# Editing a helical minibinder against an anti-sigma factor antagonist

A phenylalanine sits on a helix at the center of this site, with a glycine beside it, aliphatic side chains nearby and charged residues toward the rim. The target is an anti-sigma factor antagonist from an Acidobacteriota bacterium, possibly one domain of the full protein. The binder is a 68-residue minibinder that meets it with two helices.

Target sequence: MLEIKKEQVEPDIVVLHLSGRIGMGRTAEDLESAIQDLIQQNVSKVIVDLADVQRVDSTGFGTLVTSSQKLKRLSGEMRVVGAHGVVEEIAHSSQIPRIVPFHATLADAVAAFHSA

Starting binder: SPYTPIIELLERAMKAVVHQAREAEDRGGGEADRLKERLLRRHARFLKRLIKNIYLRMAEEAREAARQ

Predicted structure:
């Protein structure tokens, strides 16, 4: 089960606060749909907050990678915050941060959008 | 394709993990080496599935482009 809470932190930057698991059932589809909705609202700078996410499987990481590329094609970007535990370990060992930028805090991710 | 360098990166990572698993297997040590091999092979399967997921998305995007 995955819960998604949307928070607009700047007019062009939205945070998706995720809770639960990503990859099984409809969870990857729900995340992809949330990002597509933001795109239709002309938002292409997206922060994905994993602080309350316990598991991300290969489908979940695949969705993060492909959604990041979709945002890049629209001159935006996806940035990740809050990864921890096994999610952080798997992300780093799978080279995900080289594909999708990871930041320690929400403030760091926002600052990175300002520097880009 | 913007996915090509990503797939190449992940394939290199997967090959490195497989190589490390074979090294742990070849050492034939105690429980630590056997555990390390099992975890590395599980990680290699994870990477294989991740790469496959990205390939499937590429195919989907190609079909979407063809409909337009």
């Amino acid at each position: 089960m995955l819960e998604i809470k949307k928070e607009q932190v700047e007019p062009d930057i939205v945070v998706l606060h995720l809770s639960g698991r990503i990859g099984m059932g409809r969870t990857a589809e729900d995340l992809e749909s949330a990002i597509q909705d933001l795109i239709q609202q002309n938002v292409s700078k997206v922060i994905v907050d994993l602080a309350d996410v316990q598991r991300v499987d290969s489908t979940g990481f695949g969705t993060l990678v492909t959604s990041s590329q979709k945002l890049k094609r629209l001159s935006g970007e996806m940035r990740v915050v809050g990864a921890h535990g096994v999610v952080e370990e798997i992300a780093h060992s799978s080279q995900i941060p080289r594909i999708v930028p990871f930041h320690a805090t929400l403030a760091d991710a926002v600052a990175a959008f300002h520097s880009a | 394709s913007p996915y090509t360098p990503i797939i190449e990166l992940l394939e290199r990572a997967m090959k490195a993990v497989v190589h490390q698993a074979r090294e742990a297997e070849d050492r034939g040590g105690g429980e630590a080496d056997r555990l390390k091999e099992r975890l590395l092979r599980r990680h290699a399967r994870f990477l294989k599935r991740l790469i496959k997921n990205i390939y499937l998305r590429m195919a989907e995007e190609a079909r979407e482009a063809a409909r337009q």

The structures are all predictions, and every verdict on binding is computed from those modelled interfaces rather than measured.

The binder's first helix lies against the target's Val65, Thr66, Gln69, Gln95, Arg98 and Ile99. Its second runs from the target's Ser93 and Ser94, across that central Phe61, to Glu32 and Arg73. Each trial edits the best binder so far, called the reference, and is compared with it.

## Trial 1: Leu50 to Ala

Leu50, on the binder's second helix, packs against the target's Phe61. With alanine there, the design ranks far worse, and no reliable binding mode is predicted. A methyl group probably cannot cover the ring, leaving a gap in the middle of the interface.

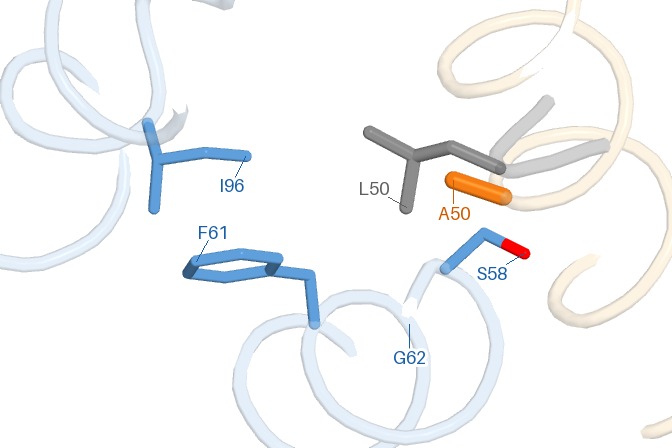
Leu50 to Ala near Ser58, Phe61, Gly62 and Ile96, with the old side chain gray, the new one orange and target residues blue. Throughout, dashed lines are the polar contacts of just the one model drawn; some don't hold up in repeat predictions, and the text doesn't count them.

## Trial 2: Asn53 to Leu

One turn along, the binder's Asn53 only grazes the target's Ser58 and Thr59. The ranking hardly moves with leucine. Leu53 rests on Thr59, while the binder's His43 trades its hydrogen bond to the target's Ser93 backbone for one to Ser94, on which it no longer packs. Extra hydrophobic surface seems to buy little on this polar patch.

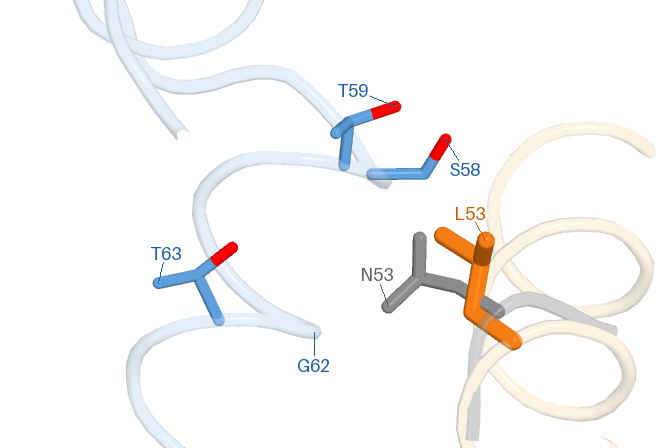
Asn53 to Leu, with the target's Ser58, Thr59, Gly62 and Thr63.

## Trial 3: Asn53 to His

The same loosely engaged asparagine now becomes histidine. This design ranks better and becomes the reference. His53 lies against the target's Gly62. Glycine leaves the helix backbone exposed, and a flat ring may cover it more closely than asparagine or a branched leucine can.

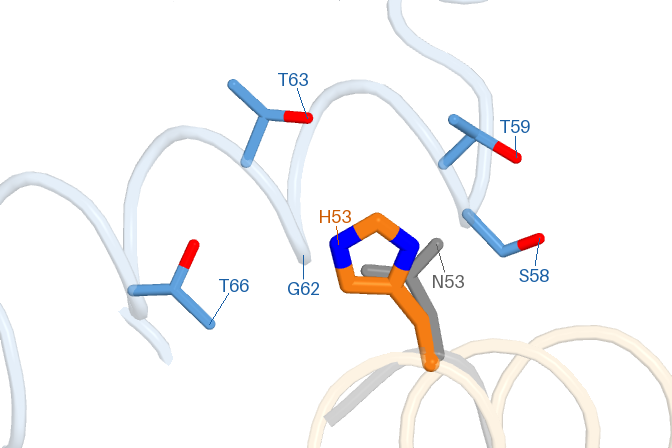
Asn53 to His, with the target's Ser58, Thr59, Gly62, Thr63 and Thr66.

## Trial 4: Leu50 to Phe and Arg57 to Glu

In the binder, Leu50 contacts the target's Phe61, while Arg57 forms a salt bridge with the target's Glu32 and leans on Thr66. Together the edits rank far worse. Phe50 spreads over the target's Phe61, Gly62, Val65 and Ile96, and the binder's Leu10 loses Ile99. Glu57 keeps Thr66 but pairs with the target's Lys70 in place of Glu32. Crowding or the charge reversal could be responsible; this trial cannot separate them.

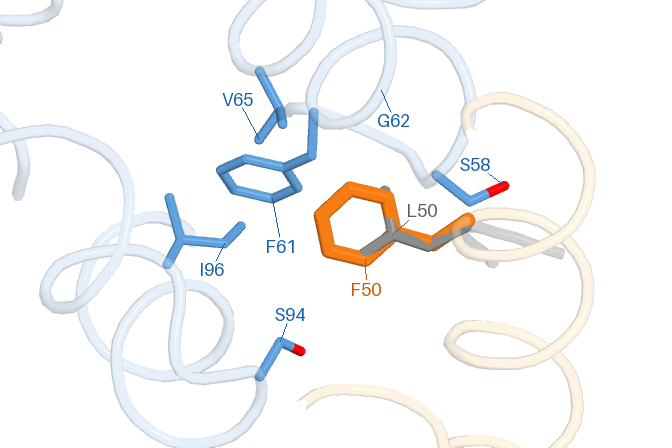
Leu50 to Phe, with the target's Ser58, Phe61, Gly62, Val65, Ser94 and Ile96.

## Trial 5: Ala13 to Leu and Phe46 to Val

Ala13, on the binder's first helix, just brushes the target's Gln95. Phe46, on the second, covers the target's Asp57, Ser58, Phe61 and Ile90. The pair ranks far worse, and the prediction finds no convincing placement for the binder. Losing the broad ring is a plausible cause, but leucine may also be too bulky at 13.

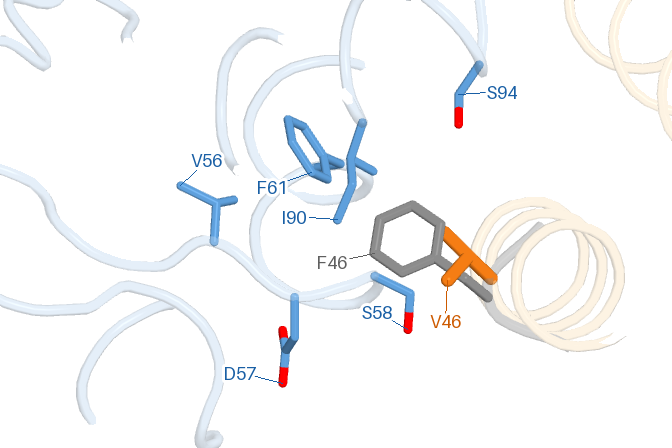
Phe46 to Val, with the target's Val56, Asp57, Ser58, Phe61, Ile90 and Ser94.

## Trial 6: Phe46 to Leu

Here the binder's Phe46 alone is replaced, over the same patch around the target's Phe61. Leucine ranks worse. It keeps the target's Ser58 and Ile90 but loses Asp57 and Phe61, although the binder's Ala13 now touches Ser94. Hydrophobicity alone appears insufficient here, with a ring better shaped to reach Phe61.

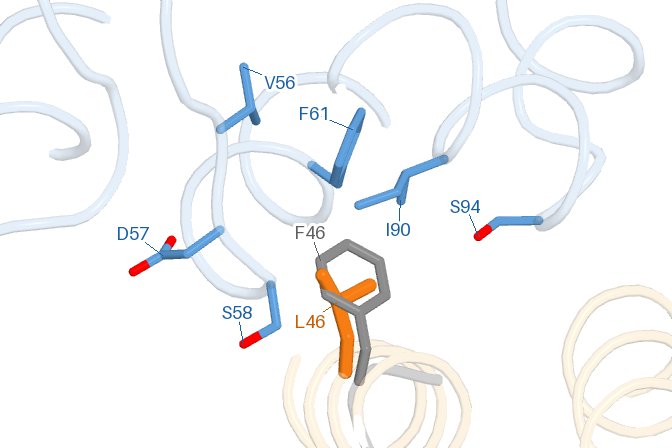
Phe46 to Leu, with the target's Val56, Asp57, Ser58, Phe61, Ile90 and Ser94.

## Trial 7: Pro2 to Asp and Leu47 to Tyr

Pro2, in the binder's N-terminal loop, scarcely meets the target's Gln69 and Arg73; Leu47, on the second helix, rests on the target's Ser94. The result ranks level with the reference.

Asp2 forms a salt bridge with Arg73, and Tyr47 keeps Ser94 while hydrogen bonding to the target's Ser93 backbone. The binder's Tyr3 also bonds to Arg73 and its Phe46 reaches Ser94, but its Leu9 loses Gln95. The new polar pairs may only repay the cost of displacing water.

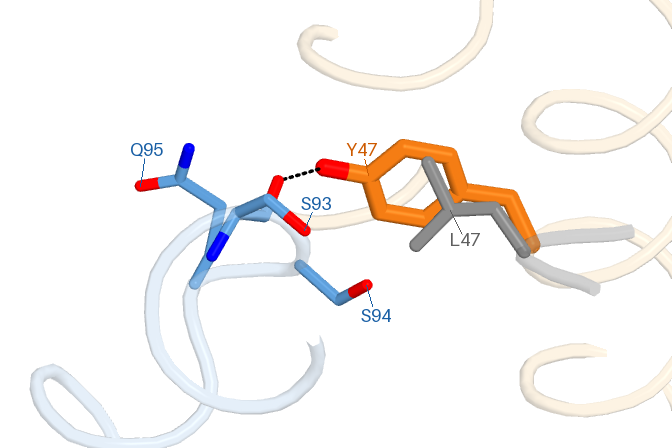
Leu47 to Tyr, with the target's Ser93, Ser94 and Gln95.

## Trial 8: Leu47 to Ala

The binder's Leu47, still against the target's Ser94, is cut back to alanine. The design ranks worse. Ala47 makes no lasting contact with the target, which suggests that this position needs enough length to reach the serine.

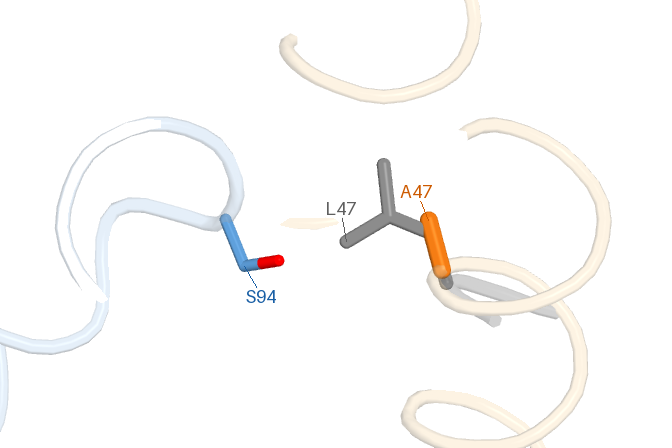
Leu47 to Ala, with the target's Ser94.

## Trial 9: Leu10 to Phe

Leu10, on the binder's first helix, meets the target's Ile99. Phenylalanine leaves the ranking essentially unchanged. The ring touches both Ile96 and Ile99, while the binder's His53 gains a hydrogen bond to the target's Thr63 backbone and its Ile54 reaches Gly62. There seems to be room for a larger hydrophobic group, though the added contacts bring no clear gain.

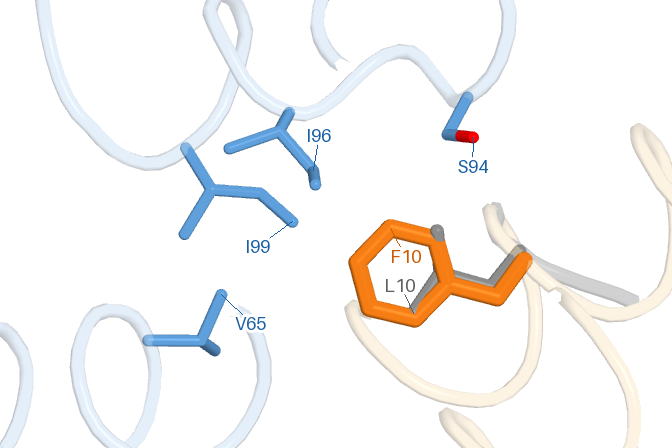
Leu10 to Phe, with the target's Val65, Ser94, Ile96 and Ile99.

## Trial 10: Ala16 to Arg

Farther along the binder's first helix, Ala16 has no consistent contact with the target. The arginine version ranks about the same. It finds no partner either, so the position probably lies outside the interface.

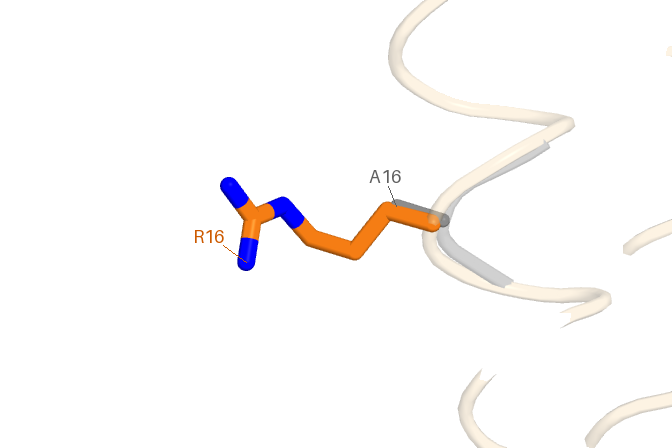
Ala16 to Arg, with no target residue close enough to draw.

## Trial 11: Leu10 to Ser and Leu47 to Asn

These binder leucines touch the target's Ile99 and Ser94, respectively. Replacing both ranks far worse, with no dependable model of the complex. Small polar residues probably remove packing from both helices at once, but the loss cannot be apportioned between them.

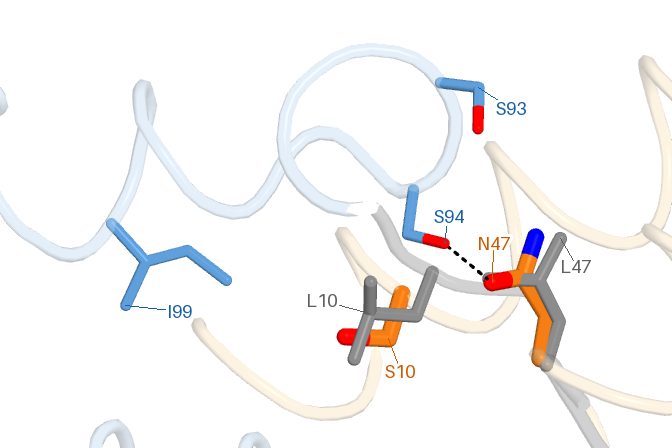
Leu47 to Asn and Leu10 to Ser, with the target's Ser93, Ser94 and Ile99.

## Trial 12: Phe46 to His

Histidine replaces the binder's ring over the target's Asp57, Ser58, Phe61 and Ile90. It ranks on a par with the reference. His46 gives up Asp57 but holds the others and hydrogen bonds to the target's Ser94, while the binder's Leu10 slips off Ile99. Since histidine is tolerated and leucine does worse, a flat ring seems to matter more here than hydrophobicity.

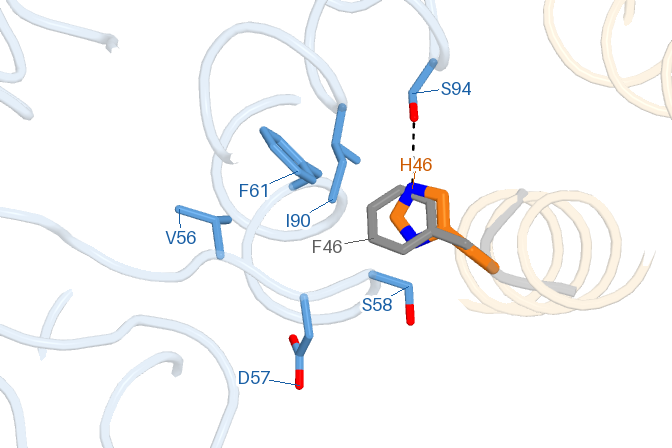
Phe46 to His, with the target's Val56, Asp57, Ser58, Phe61, Ile90 and Ser94.

## Trial 13: Leu10 to Lys

The binder's leucine against the target's Ile99 becomes lysine. This ranks far worse. Lys10 has no stable target contact, and its neighbors loosen too: the binder's Tyr3 loses Thr66, and its Ile6 loses Val65 and Gln69, although its Ile54 picks up Thr66. A charge facing this hydrophobic patch likely unseats the first helix.

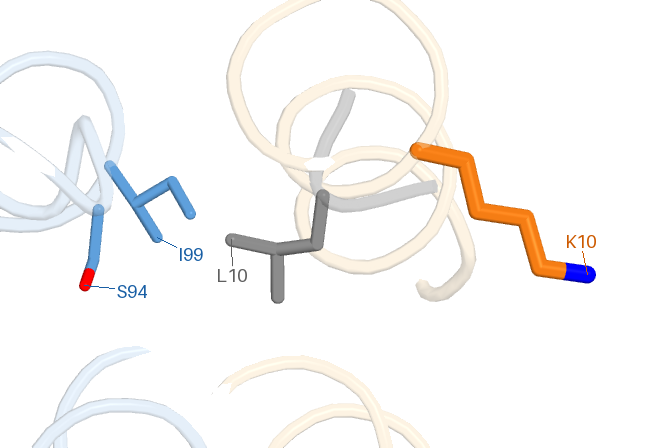
Leu10 to Lys, with the target's Ser94 and Ile99.

## Trial 14: Leu50 to Phe

The binder's Leu50, on the target's Phe61, becomes phenylalanine again, this time with Arg57 intact. Once more the design ranks far worse, so this edit alone could account for trial 4.

Phe50 touches the target's Phe61, Gly62, Val65 and Ile96, and the binder's Tyr3 gains a hydrogen bond to Arg73. Those contacts do not explain the drop. With alanine also doing badly, I infer a snug space that suits leucine and that a ring overfills.

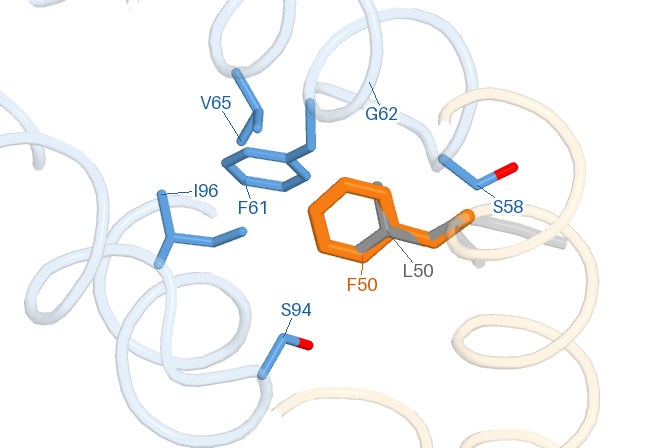
Leu50 to Phe, with the target's Ser58, Phe61, Gly62, Val65, Ser94 and Ile96.

## Trial 15: Leu10 to Phe and Ala13 to Val

On the binder's first helix, Leu10 contacts the target's Ile99 and Ala13 skims Gln95. The combination ranks better, and both edits enter the reference. Phe10 now sits on the target's Ile96 instead of Ile99, and Val13 packs against Ser94 and Gln95. Since Phe10 alone made no difference, the gain probably comes from valine closing a small gap, though it may need the ring beside it.

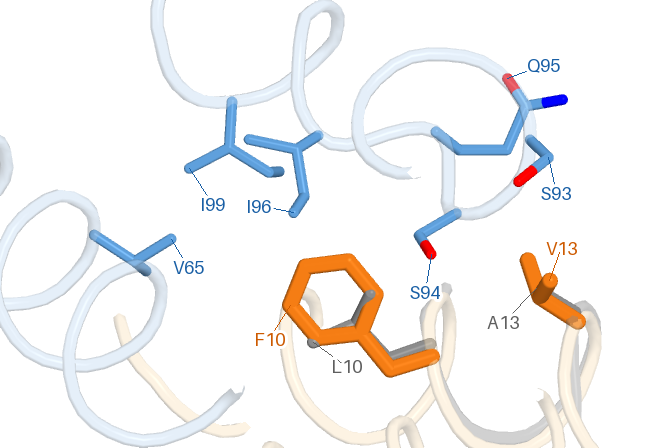
Leu10 to Phe and Ala13 to Val, with the target's Val65, Ser93, Ser94, Gln95, Ile96 and Ile99.

## Trial 16: Arg57 to Ile and Glu61 to Lys

The binder's Arg57 pairs with the target's Glu32 and lies on Thr66, while the binder's Glu61 pairs with the target's Arg73. The edited design ranks worse. Ile57 keeps only Thr66, and Lys61 puts a positive charge beside Arg73; the binder's Arg42 also approaches the target's Arg55. Lost salt bridges and added repulsion are the likely cost, though neither edit is tested alone.

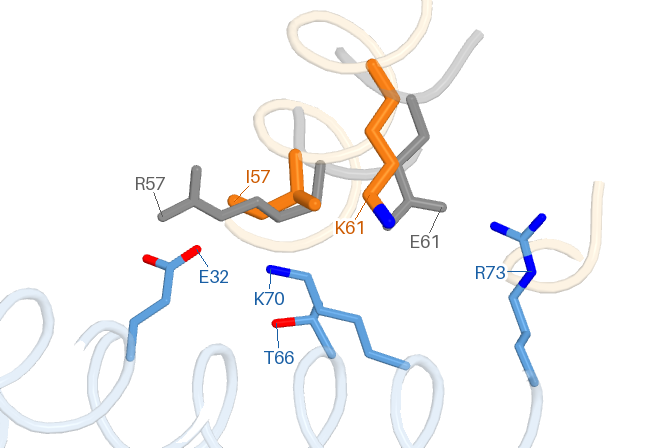
Arg57 to Ile and Glu61 to Lys, with the target's Glu32, Thr66, Lys70 and Arg73.

## The final design

The best design is that of trial 15, carrying Leu10 to Phe, Ala13 to Val and Asn53 to His. It ranks better than the start, and its interface is predicted with confidence. In this model the binder's His53 packs on the target's Thr59 and Gly62 and hydrogen bonds to the Thr63 backbone.

Final binder: SPYTPIIELFERVMKAVVHQAREAEDRGGGEADRLKERLLRRHARFLKRLIKHIYLRMAEEAREAARQ

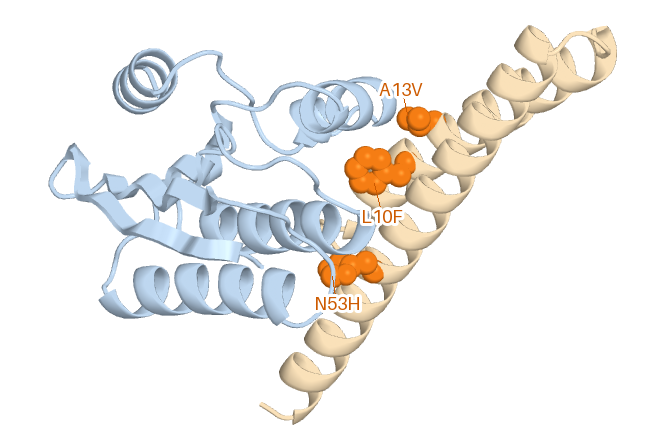
The final complex, with the target pale blue, the binder pale orange and the side chains changed from the start as orange spheres.

## What this target wants

The predictions favor a close fit around the target's Phe61, with leucine at binder position 50 and a flat ring, phenylalanine or histidine, at 46. They also favor histidine at 53 over the target's Gly62, and a side chain at 47 long enough to reach Ser94.

On the binder's first helix, they favor leucine or phenylalanine at 10, facing the target's Ile96 and Ile99, with valine at 13 alongside Phe10. The binder's Tyr3, Ile6, Leu9, His43 and Ile54 also line the interface but were never edited. At the rim, the models prefer keeping the binder's Arg57 and Glu61 opposite the target's Glu32 and Arg73.

The changes to avoid, on these predictions, are alanine or phenylalanine at 50, an aliphatic residue at 46, alanine at 47, lysine at 10, and removing both rim salt bridges. Added contacts alone do not promise tighter predicted binding; the side chain has to fit the space.